# Nanobody design against a bacterial RelE/ParE family toxin

The starting nanobody covered a patch of a type II toxin-antitoxin system toxin of the RelE/ParE family, made up of one side of a helix, an arginine-rich loop, and a strand with the turn that follows it. All structures and outcomes here were computed, and none was measured in an experiment.

Target: MKILYSRHFIADLDGIADYIRLDNPPRAISFVEELRMVCREIIAVHPRIGRRRPELGADRRSFQTHGRVIYYNYDPKTEVLHFERILGRQNPTLE

Starting nanobody: EVQLVESGGGLVQAGGSLRLSCVASGIDDNDHNMAWYRQPPGNERDWVATISSEETFYADSVKGRFTVSRDNAKNTLYLQMNSLEPEDTATYYCWDFDYAIWGQGTLVTVSS

This is the structural model for those sequences.
């Protein structure tokens, strides 16, 4: 299985860390680490765990965690997992 | 305000069964991603099973022996554990992905 993180996903994580860092710098680090562990140890182990989102694309899925939604694509033919965005629940379509 | 409380742990002989419960309080009735983890004595916390709106998923070490389920009307997550082995001895924790919270754990001891 090949795992890819889009530039937008990395920027989303950086934005989360920046927001938390204003009030709690150690938690900014641990929170982002928890999100990365969900990607690596939960979603990557079971790529079909997320709710299917066919309106966003044929292989698109979402997984709600930590008050946010991880949007990703999993192509079972190529076994490529691509993390695309991690957004707050009120803005699921922002890039 | 949101709390998870596990129960149902105890001492059981190898080959036996237990059913764990995790009662969530202070939550709305949304379709949450939830999981069971366990921490064997002196070891790290390991993933056991996840229930999502779409499917259930299991660690290889428990497939075919453990079943995760839930009753949304009671805000309760269950773990049915069959064919228990001494290696299943651990404190079992409930986790809610949406709130990012742990329960306090329930101890399961499996004797030979």
């Amino acid at each position: 299985m090949k795992i890819l993180y889009s530039r937008h996903f990395i920027a989303d994580l950086d934005g989360i860390a920046d927001y938390i860092r204003l009030d709690n710098p150690p938690r900014a680090i641990s929170f982002v680490e928890e999100l990365r562990m969900v990607c690596r140890e939960i979603i990557a182990v079971h790529p079909r765990i997320g709710r299917r989102r066919p309106e966003l694309g044929a292989d698109r899925r979402s997984f709600q965690t930590h008050g946010r939604v991880i949007y990703y694509n999993y192509d079972p033919k190529t076994e490529v997992l691509h993390f695309e965005r991690i957004l707050g629940r009120q803005n699921p379509t922002l890039e | 305000e949101v709390q998870l409380v596990e129960s149902g742990g105890g001492l059981v002989q190898a080959g036996g069964s237990l059913r764990l419960s995790c009662v969530a309080s202070g939550i709305d009735d949304n379709d949450h991603n939830m999981a069971w983890y366990r921490q064997p004595p002196g070891n790290e916390r390991d993933w056991v099973a996840t229930i999502s709106s779409e499917e259930t998923f299991y660690a290889d070490s428990v497939k075919g022996r453990f079943t995760v389920s839930r009753d949304n009307a009671k805000n309760t997550l269950y773990l049915q554990m069959n064919s228990l082995e001494p290696e299943d001895t651990a404190t079992y924790y409930c986790w809610d992905f949406d709130y990012a919270i742990w329960g306090q754990g329930t101890l399961v001891t499996v004797s030979s």

Numbering runs sequentially along each chain, without an antibody scheme. Mutations always refer to the nanobody. Each round was built on and compared with the current lead, initially the starting design.

Round 1. N33G/S52G/E54F changed CDR1 and CDR2. N33 had packed on target F63 and hydrogen-bonded to the target's Q64 backbone, S52 had bonded to its I49 backbone, and E54 had no steady partner. The modelled interaction got weaker. No reliable pose emerged, perhaps because glycine can make neither side-chain hydrogen bond, though the three effects could not be separated.

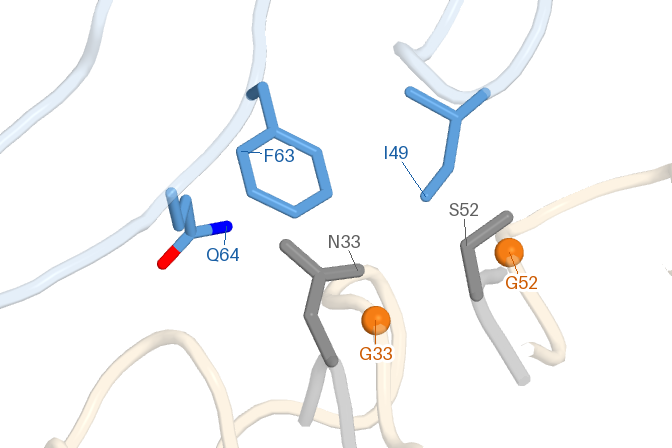
N33G and S52G near target I49, F63 and Q64, with old side chains gray, new ones orange and target residues blue. Dashes in these pictures mark polar contacts in a single prediction; the text follows the consensus of the predictions, so the two can differ.

Round 2. A100S added a hydroxyl to a CDR3 alanine that rested against target H66. This weakened the modelled interaction. The binder's placement became uncertain; a polar group may be a poor match for this small packing contact.

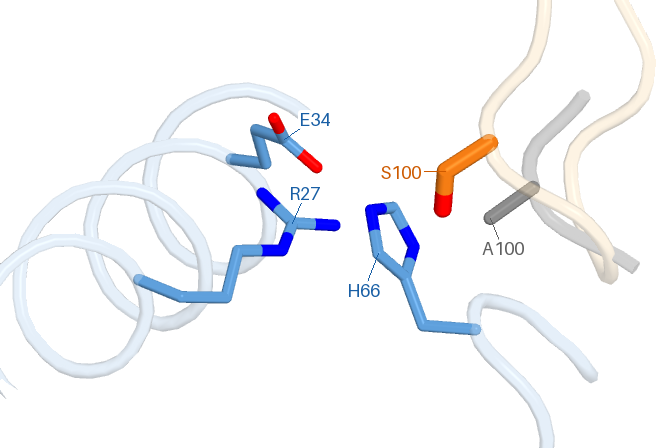
A100S with target R27, E34 and H66.

Round 3. N33R/T50A/F57P replaced the asparagine at target F63 and Q64, a CDR2 threonine on target I49, and a CDR2 phenylalanine spanning target H46, R48 and I49. The modelled interaction came out weaker, with no dependable pose. Arginine may have been unwelcome on this basic surface, and proline may have distorted the backbone.

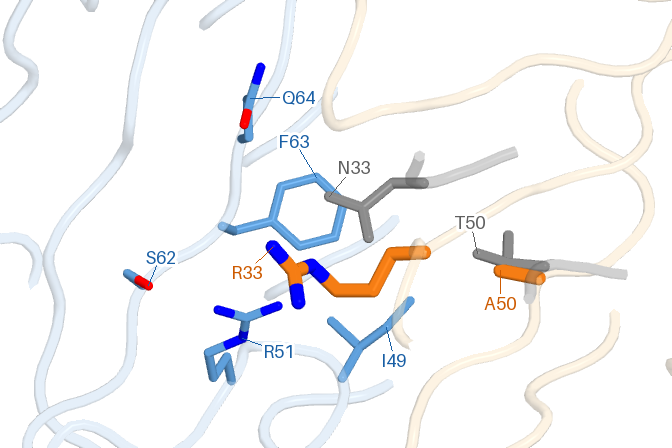
N33R and T50A with target I49, R51, F63 and Q64.

Round 4. F57Q alone exchanged the ring lying on target H46, R48 and I49 for a flexible amide. The modelled interaction weakened, and the complex could not be placed with confidence. Glutamine probably did not make up for the lost packing in this setting.

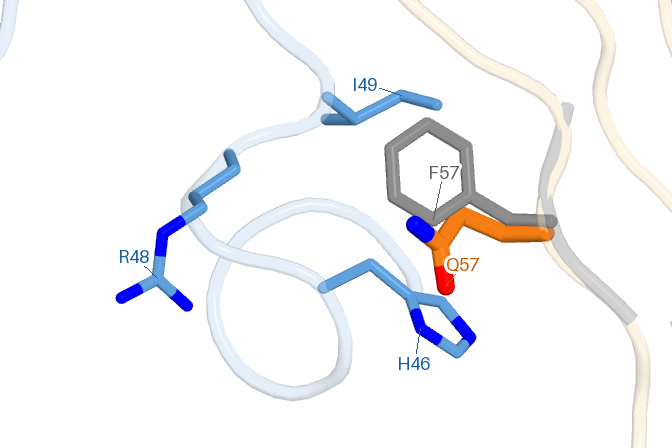
F57Q beside target H46, R48 and I49.

Round 5. N33Q/F57H/F97N lengthened the amide at target Q64, changed the ring at target H46, and replaced F97 of CDR3. F97 had packed on target V38, I42, F63 and T65, with backbone hydrogen bonds to T65 and H66. A weaker modelled interaction followed, without a settled pose. Taking a ring out of that largely hydrophobic patch was one plausible cause.

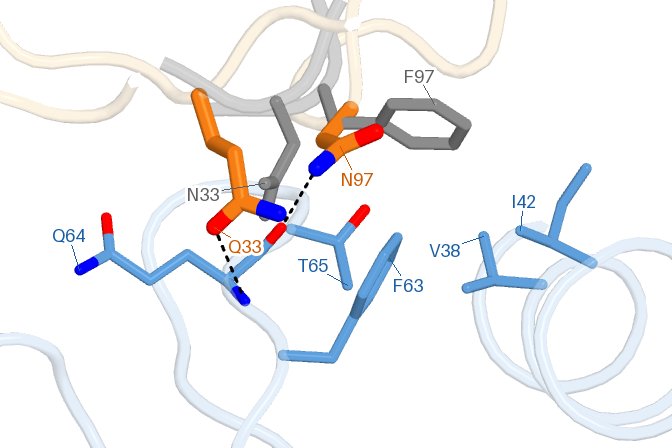
F97N and N33Q with target V38, I42, F63, Q64 and T65.

Round 6. N33D turned the amide that bonded to the target's Q64 backbone into a carboxylate of similar shape. The modelled interaction was weaker and the pose unresolved. Aspartate lacks a side-chain hydrogen-bond donor, which this site may require.

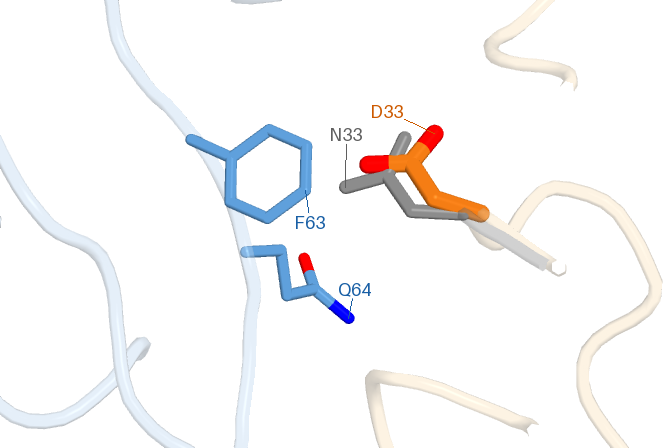
N33D, laid onto the earlier design's pose, by target F63 and Q64.

Round 7. S53A/F57W/F97P altered a CDR2 serine that grazed target R51, along with the phenylalanines on target H46 and F63. Together they weakened the modelled interaction and left no credible pose. Proline removes both the ring and the backbone NH at position 97, making it a likely but unproven culprit.

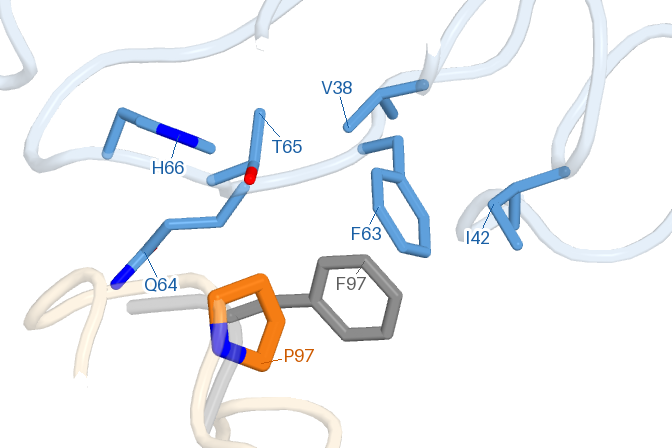
F97P, laid onto the earlier design's pose, with target I42, F63, T65 and H66.

Round 8. N33V/E55D/F57Q removed the amide at target Q64, shortened a CDR2 glutamate that brushed target R48, and replaced the ring on target H46, R48 and I49. The modelled interaction lost strength, and no firm pose was found. F57Q had already done this alone, so little could be learned about the other two.

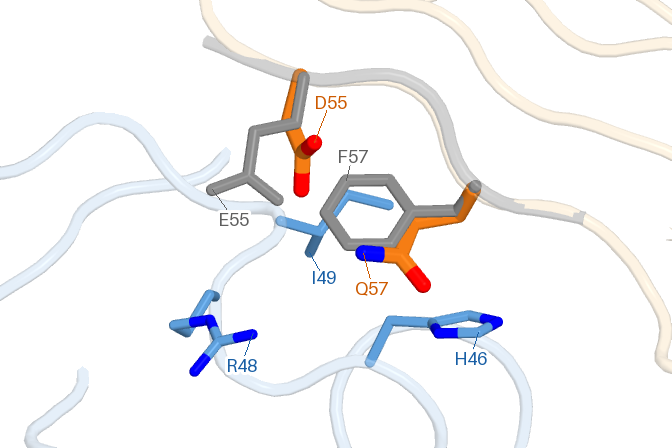
F57Q and E55D, laid onto the earlier design's pose, near target H46, R48 and I49.

Round 9. A100G deleted the methyl group touching target H66. The result was a weaker modelled interaction with an uncertain pose. Taken with A100S, this suggested that alanine supplied a useful small nonpolar contact, or helped hold the shape of CDR3.

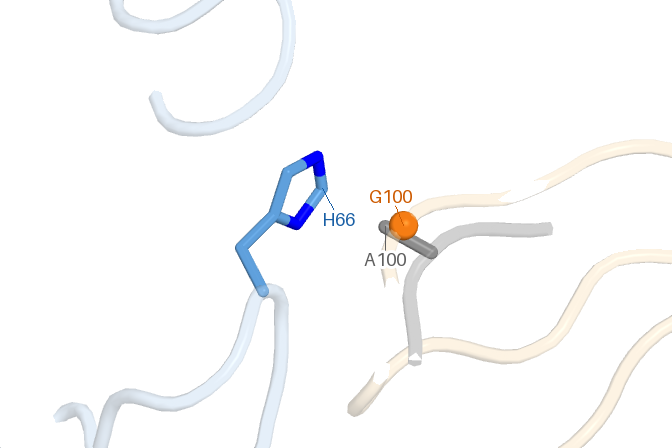
A100G next to target H66.

Round 10. T50N/F57T/F97Y changed the threonine on target I49, the ring across target H46, R48 and I49, and the ring on target V38, I42, F63 and T65. The modelled interaction got much stronger, and this became the current lead. N50 still packed on target I49, while T57 touched only H46. Y97 kept the packing on target I42 and F63 and both backbone bonds. Elsewhere, binder E54 and E55 gained packing on target I49 and R48 respectively, and E55 bonded to the I49 backbone. A smaller residue at 57 may have let CDR2 settle closer, but no mutation could be credited individually.

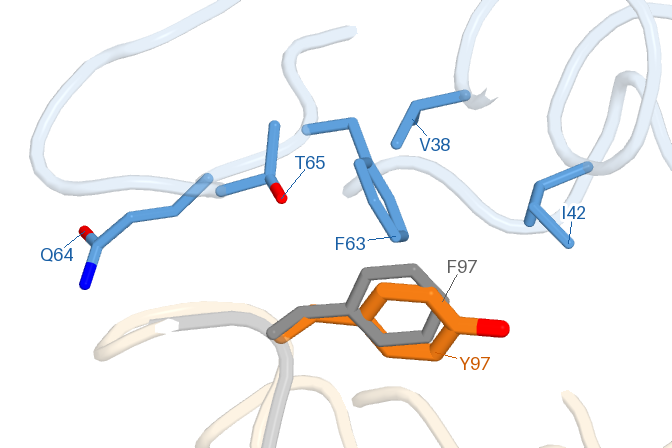
F97Y among target V38, I42, F63, Q64 and T65.

Round 11. T57I/Y97F/D98G changed the threonine on target H46, the tyrosine on target I42 and F63, and a CDR3 aspartate. D98 had packed on and hydrogen-bonded to target Q64, with backbone bonds to H66 and G67. The modelled interaction got weaker. I57 added target I49, F97 regained V38 and T65, and G98 kept only the backbone bonds. Binder E55 lost its hold on target I49, as did framework W47 on target H46. The added hydrophobic packing apparently did not offset these losses.

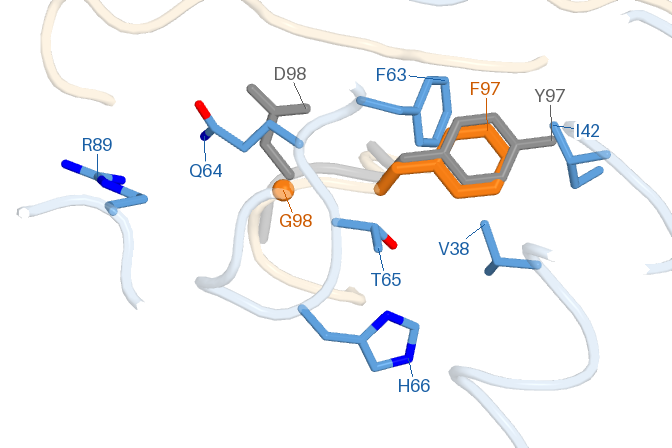
Y97F and D98G with target V38, I42, F63, Q64, T65 and H66.

Round 12. E54W/D98Q/A100G replaced the aspartate at target Q64, the alanine on target H66, and E54. In the current lead, E54 packed on target I49, R51 and R52, bonded to the R52 backbone and formed a salt bridge with R61. The modelled interaction became far weaker, with no trustworthy pose. Losing two acids beside a basic surface probably contributed, as may the glycine.

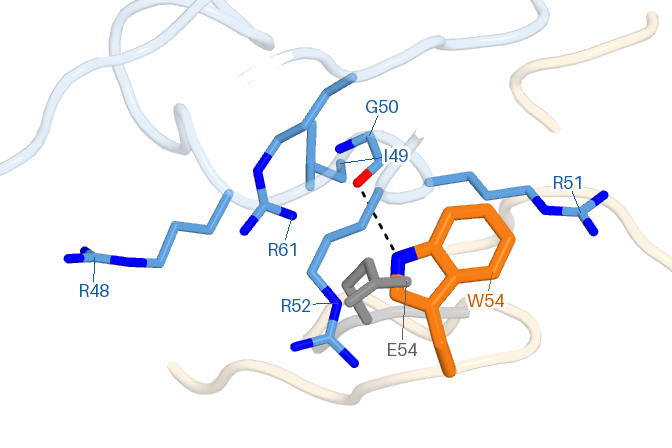
E54W with target I49, R51, R52 and R61.

Round 13. D98A alone removed the carboxylate that hydrogen-bonded to target Q64. The modelled interaction weakened sharply and the pose became unreliable. Alanine can still make backbone bonds, so the side chain's charge or polarity seemed to matter.

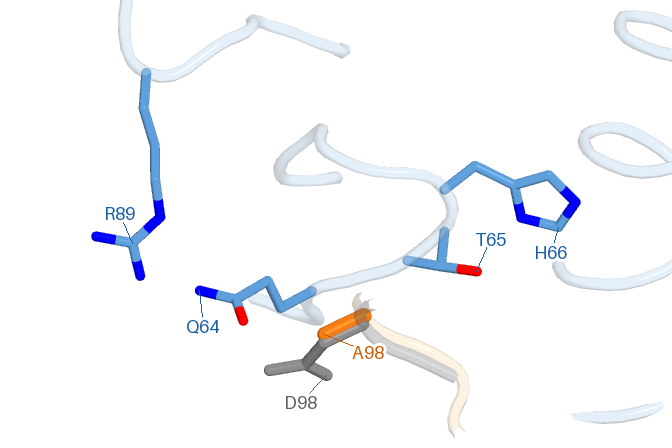
D98A near target Q64, T65, H66 and R89.

Round 14. E54N put a shorter, neutral amide in place of the glutamate that engaged target R52 and R61. A much weaker modelled interaction resulted, without a clear pose. Reaching into the arginine cluster probably took glutamate's length, its charge, or both.

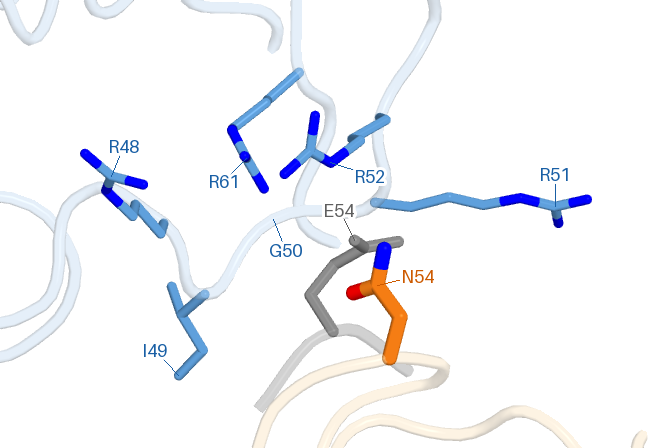
E54N with target I49, R51, R52 and R61.

Round 15. S53Y placed a large ring where serine had only skimmed target R51. The modelled interaction was far weaker, and no convincing pose remained. So light a contact did not explain this, though tyrosine may have crowded the neighbouring CDR2 residues.

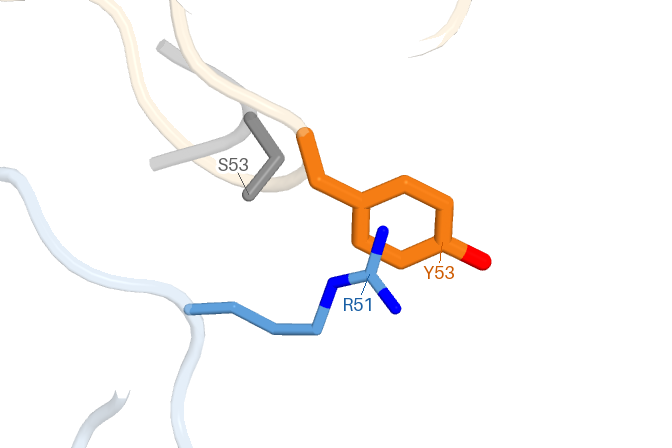
S53Y beside target R51.

Round 16. N33Y/S53E/Y97N replaced the asparagine at target F63 and Q64, the serine near target R51, and the tyrosine on target I42 and F63. The modelled interaction lost a great deal of strength, leaving the pose undetermined. Disturbing both binder residues on target F63 was a plausible cause, although S53E may have shared in it.

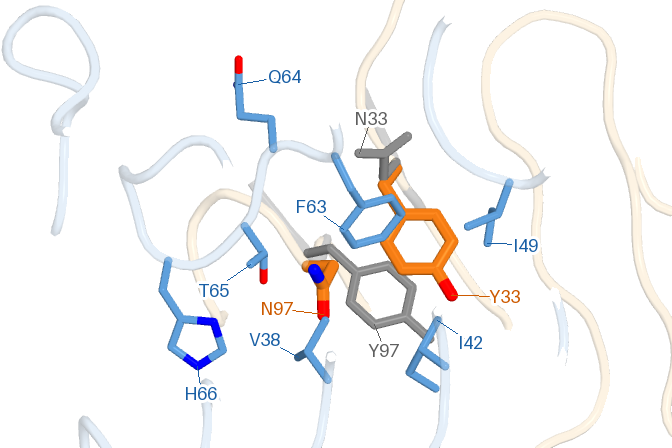
Y97N and N33Y, laid onto the earlier design's pose, with target I42, F63, Q64 and T65.

Round 17. Y99D put an acid in place of a CDR3 tyrosine that had no steady target contact. The modelled interaction got stronger, and the variant became the current lead. D99 made only marginal contact with target R89. Attraction to the basic surface could account for the gain, but direct contacts hardly did.

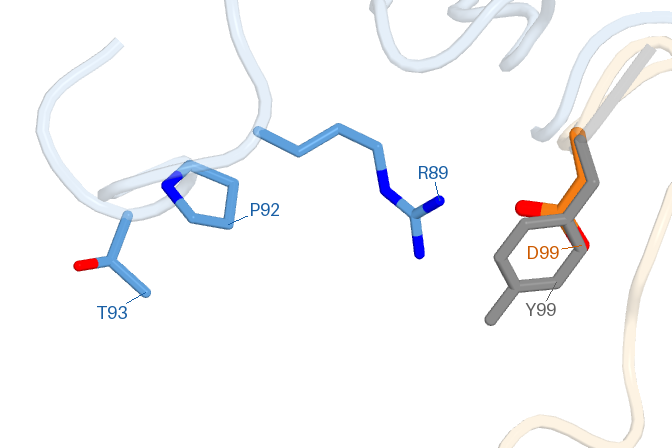
Y99D near target R89, P92 and T93.

Round 18. N33D/S53Q/E55D changed the asparagine at target Q64, the serine near target R51, and E55, which packed on target R48 and I49 and bonded to the I49 backbone. The modelled interaction got much weaker, with no secure pose. N33D had been unfavorable alone, and the shorter D55 may have fallen short of target I49.

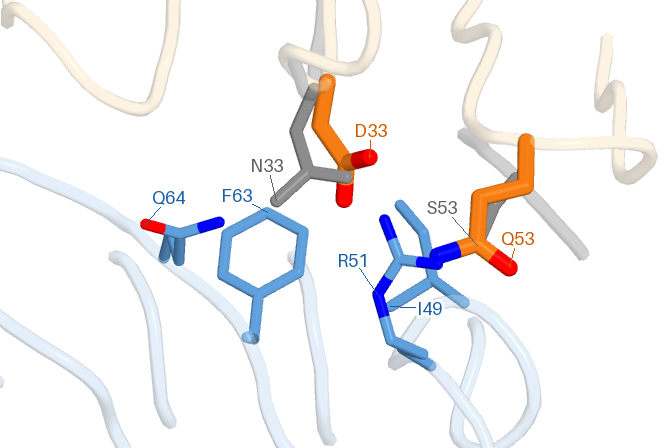
N33D and S53Q, laid onto the earlier design's pose, with target I49, R51, F63 and Q64.

Round 19. D98A was applied with D99 now alongside. Here D98 packed on target Q64 and made backbone bonds to H66 and G67. The modelled interaction was far weaker. A98 kept all of these contacts, and binder D31 gained a backbone hydrogen bond to target Q64, so the contacts did not explain the loss. The missing negative charge might.

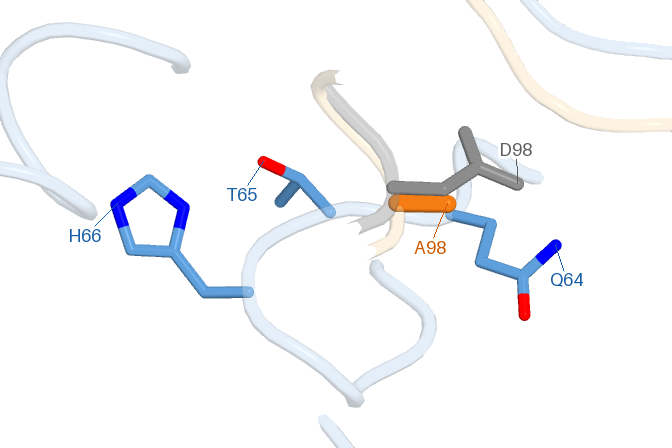
D98A with target Q64, T65 and H66.

The best design was that of round 17, carrying T50N/F57T/F97Y/Y99D. Its modelled interaction was far stronger than the start's, and its predicted interface was moderately confident.

Final nanobody: EVQLVESGGGLVQAGGSLRLSCVASGIDDNDHNMAWYRQPPGNERDWVANISSEETTYADSVKGRFTVSRDNAKNTLYLQMNSLEPEDTATYYCWDYDDAIWGQGTLVTVSS

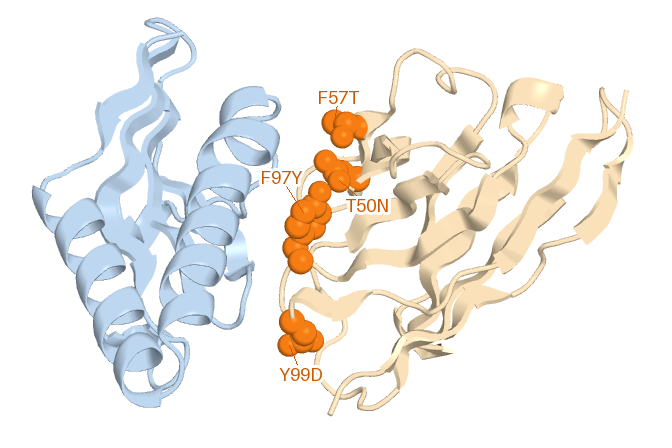
The final complex, with the target pale blue, the binder pale orange and side chains that differ from the start as orange spheres.

Along the target's strand and turn, the predictions favored an aromatic residue at binder position 97, packed on target I42 and F63, with the backbone of 97 and 98 bonded to target T65, H66 and G67. They also favored the amide of N33 at target Q64, aspartate at 98, and alanine at 100 against target H66.

Around the basic loop, they favored acidic side chains with enough reach. In the final model, binder E54 formed a salt bridge with target R52, while S52 and E55 bonded to the target's I49 backbone. Binder N50 packed on target I49, and W47 and T57 on target H46. Further negative charge suited the rim, where binder D29 paired with target R89, D31 paired with target R51, and D99 improved the prediction. N50, T57 and Y97 were supported only as a set.

The predictions argued against neutralizing E54 or D98, bulk at 53, an acid at 33, glutamine at 57, and serine or glycine at 100. Removing the ring at 97 was also disfavored, though it was only tried alongside other mutations.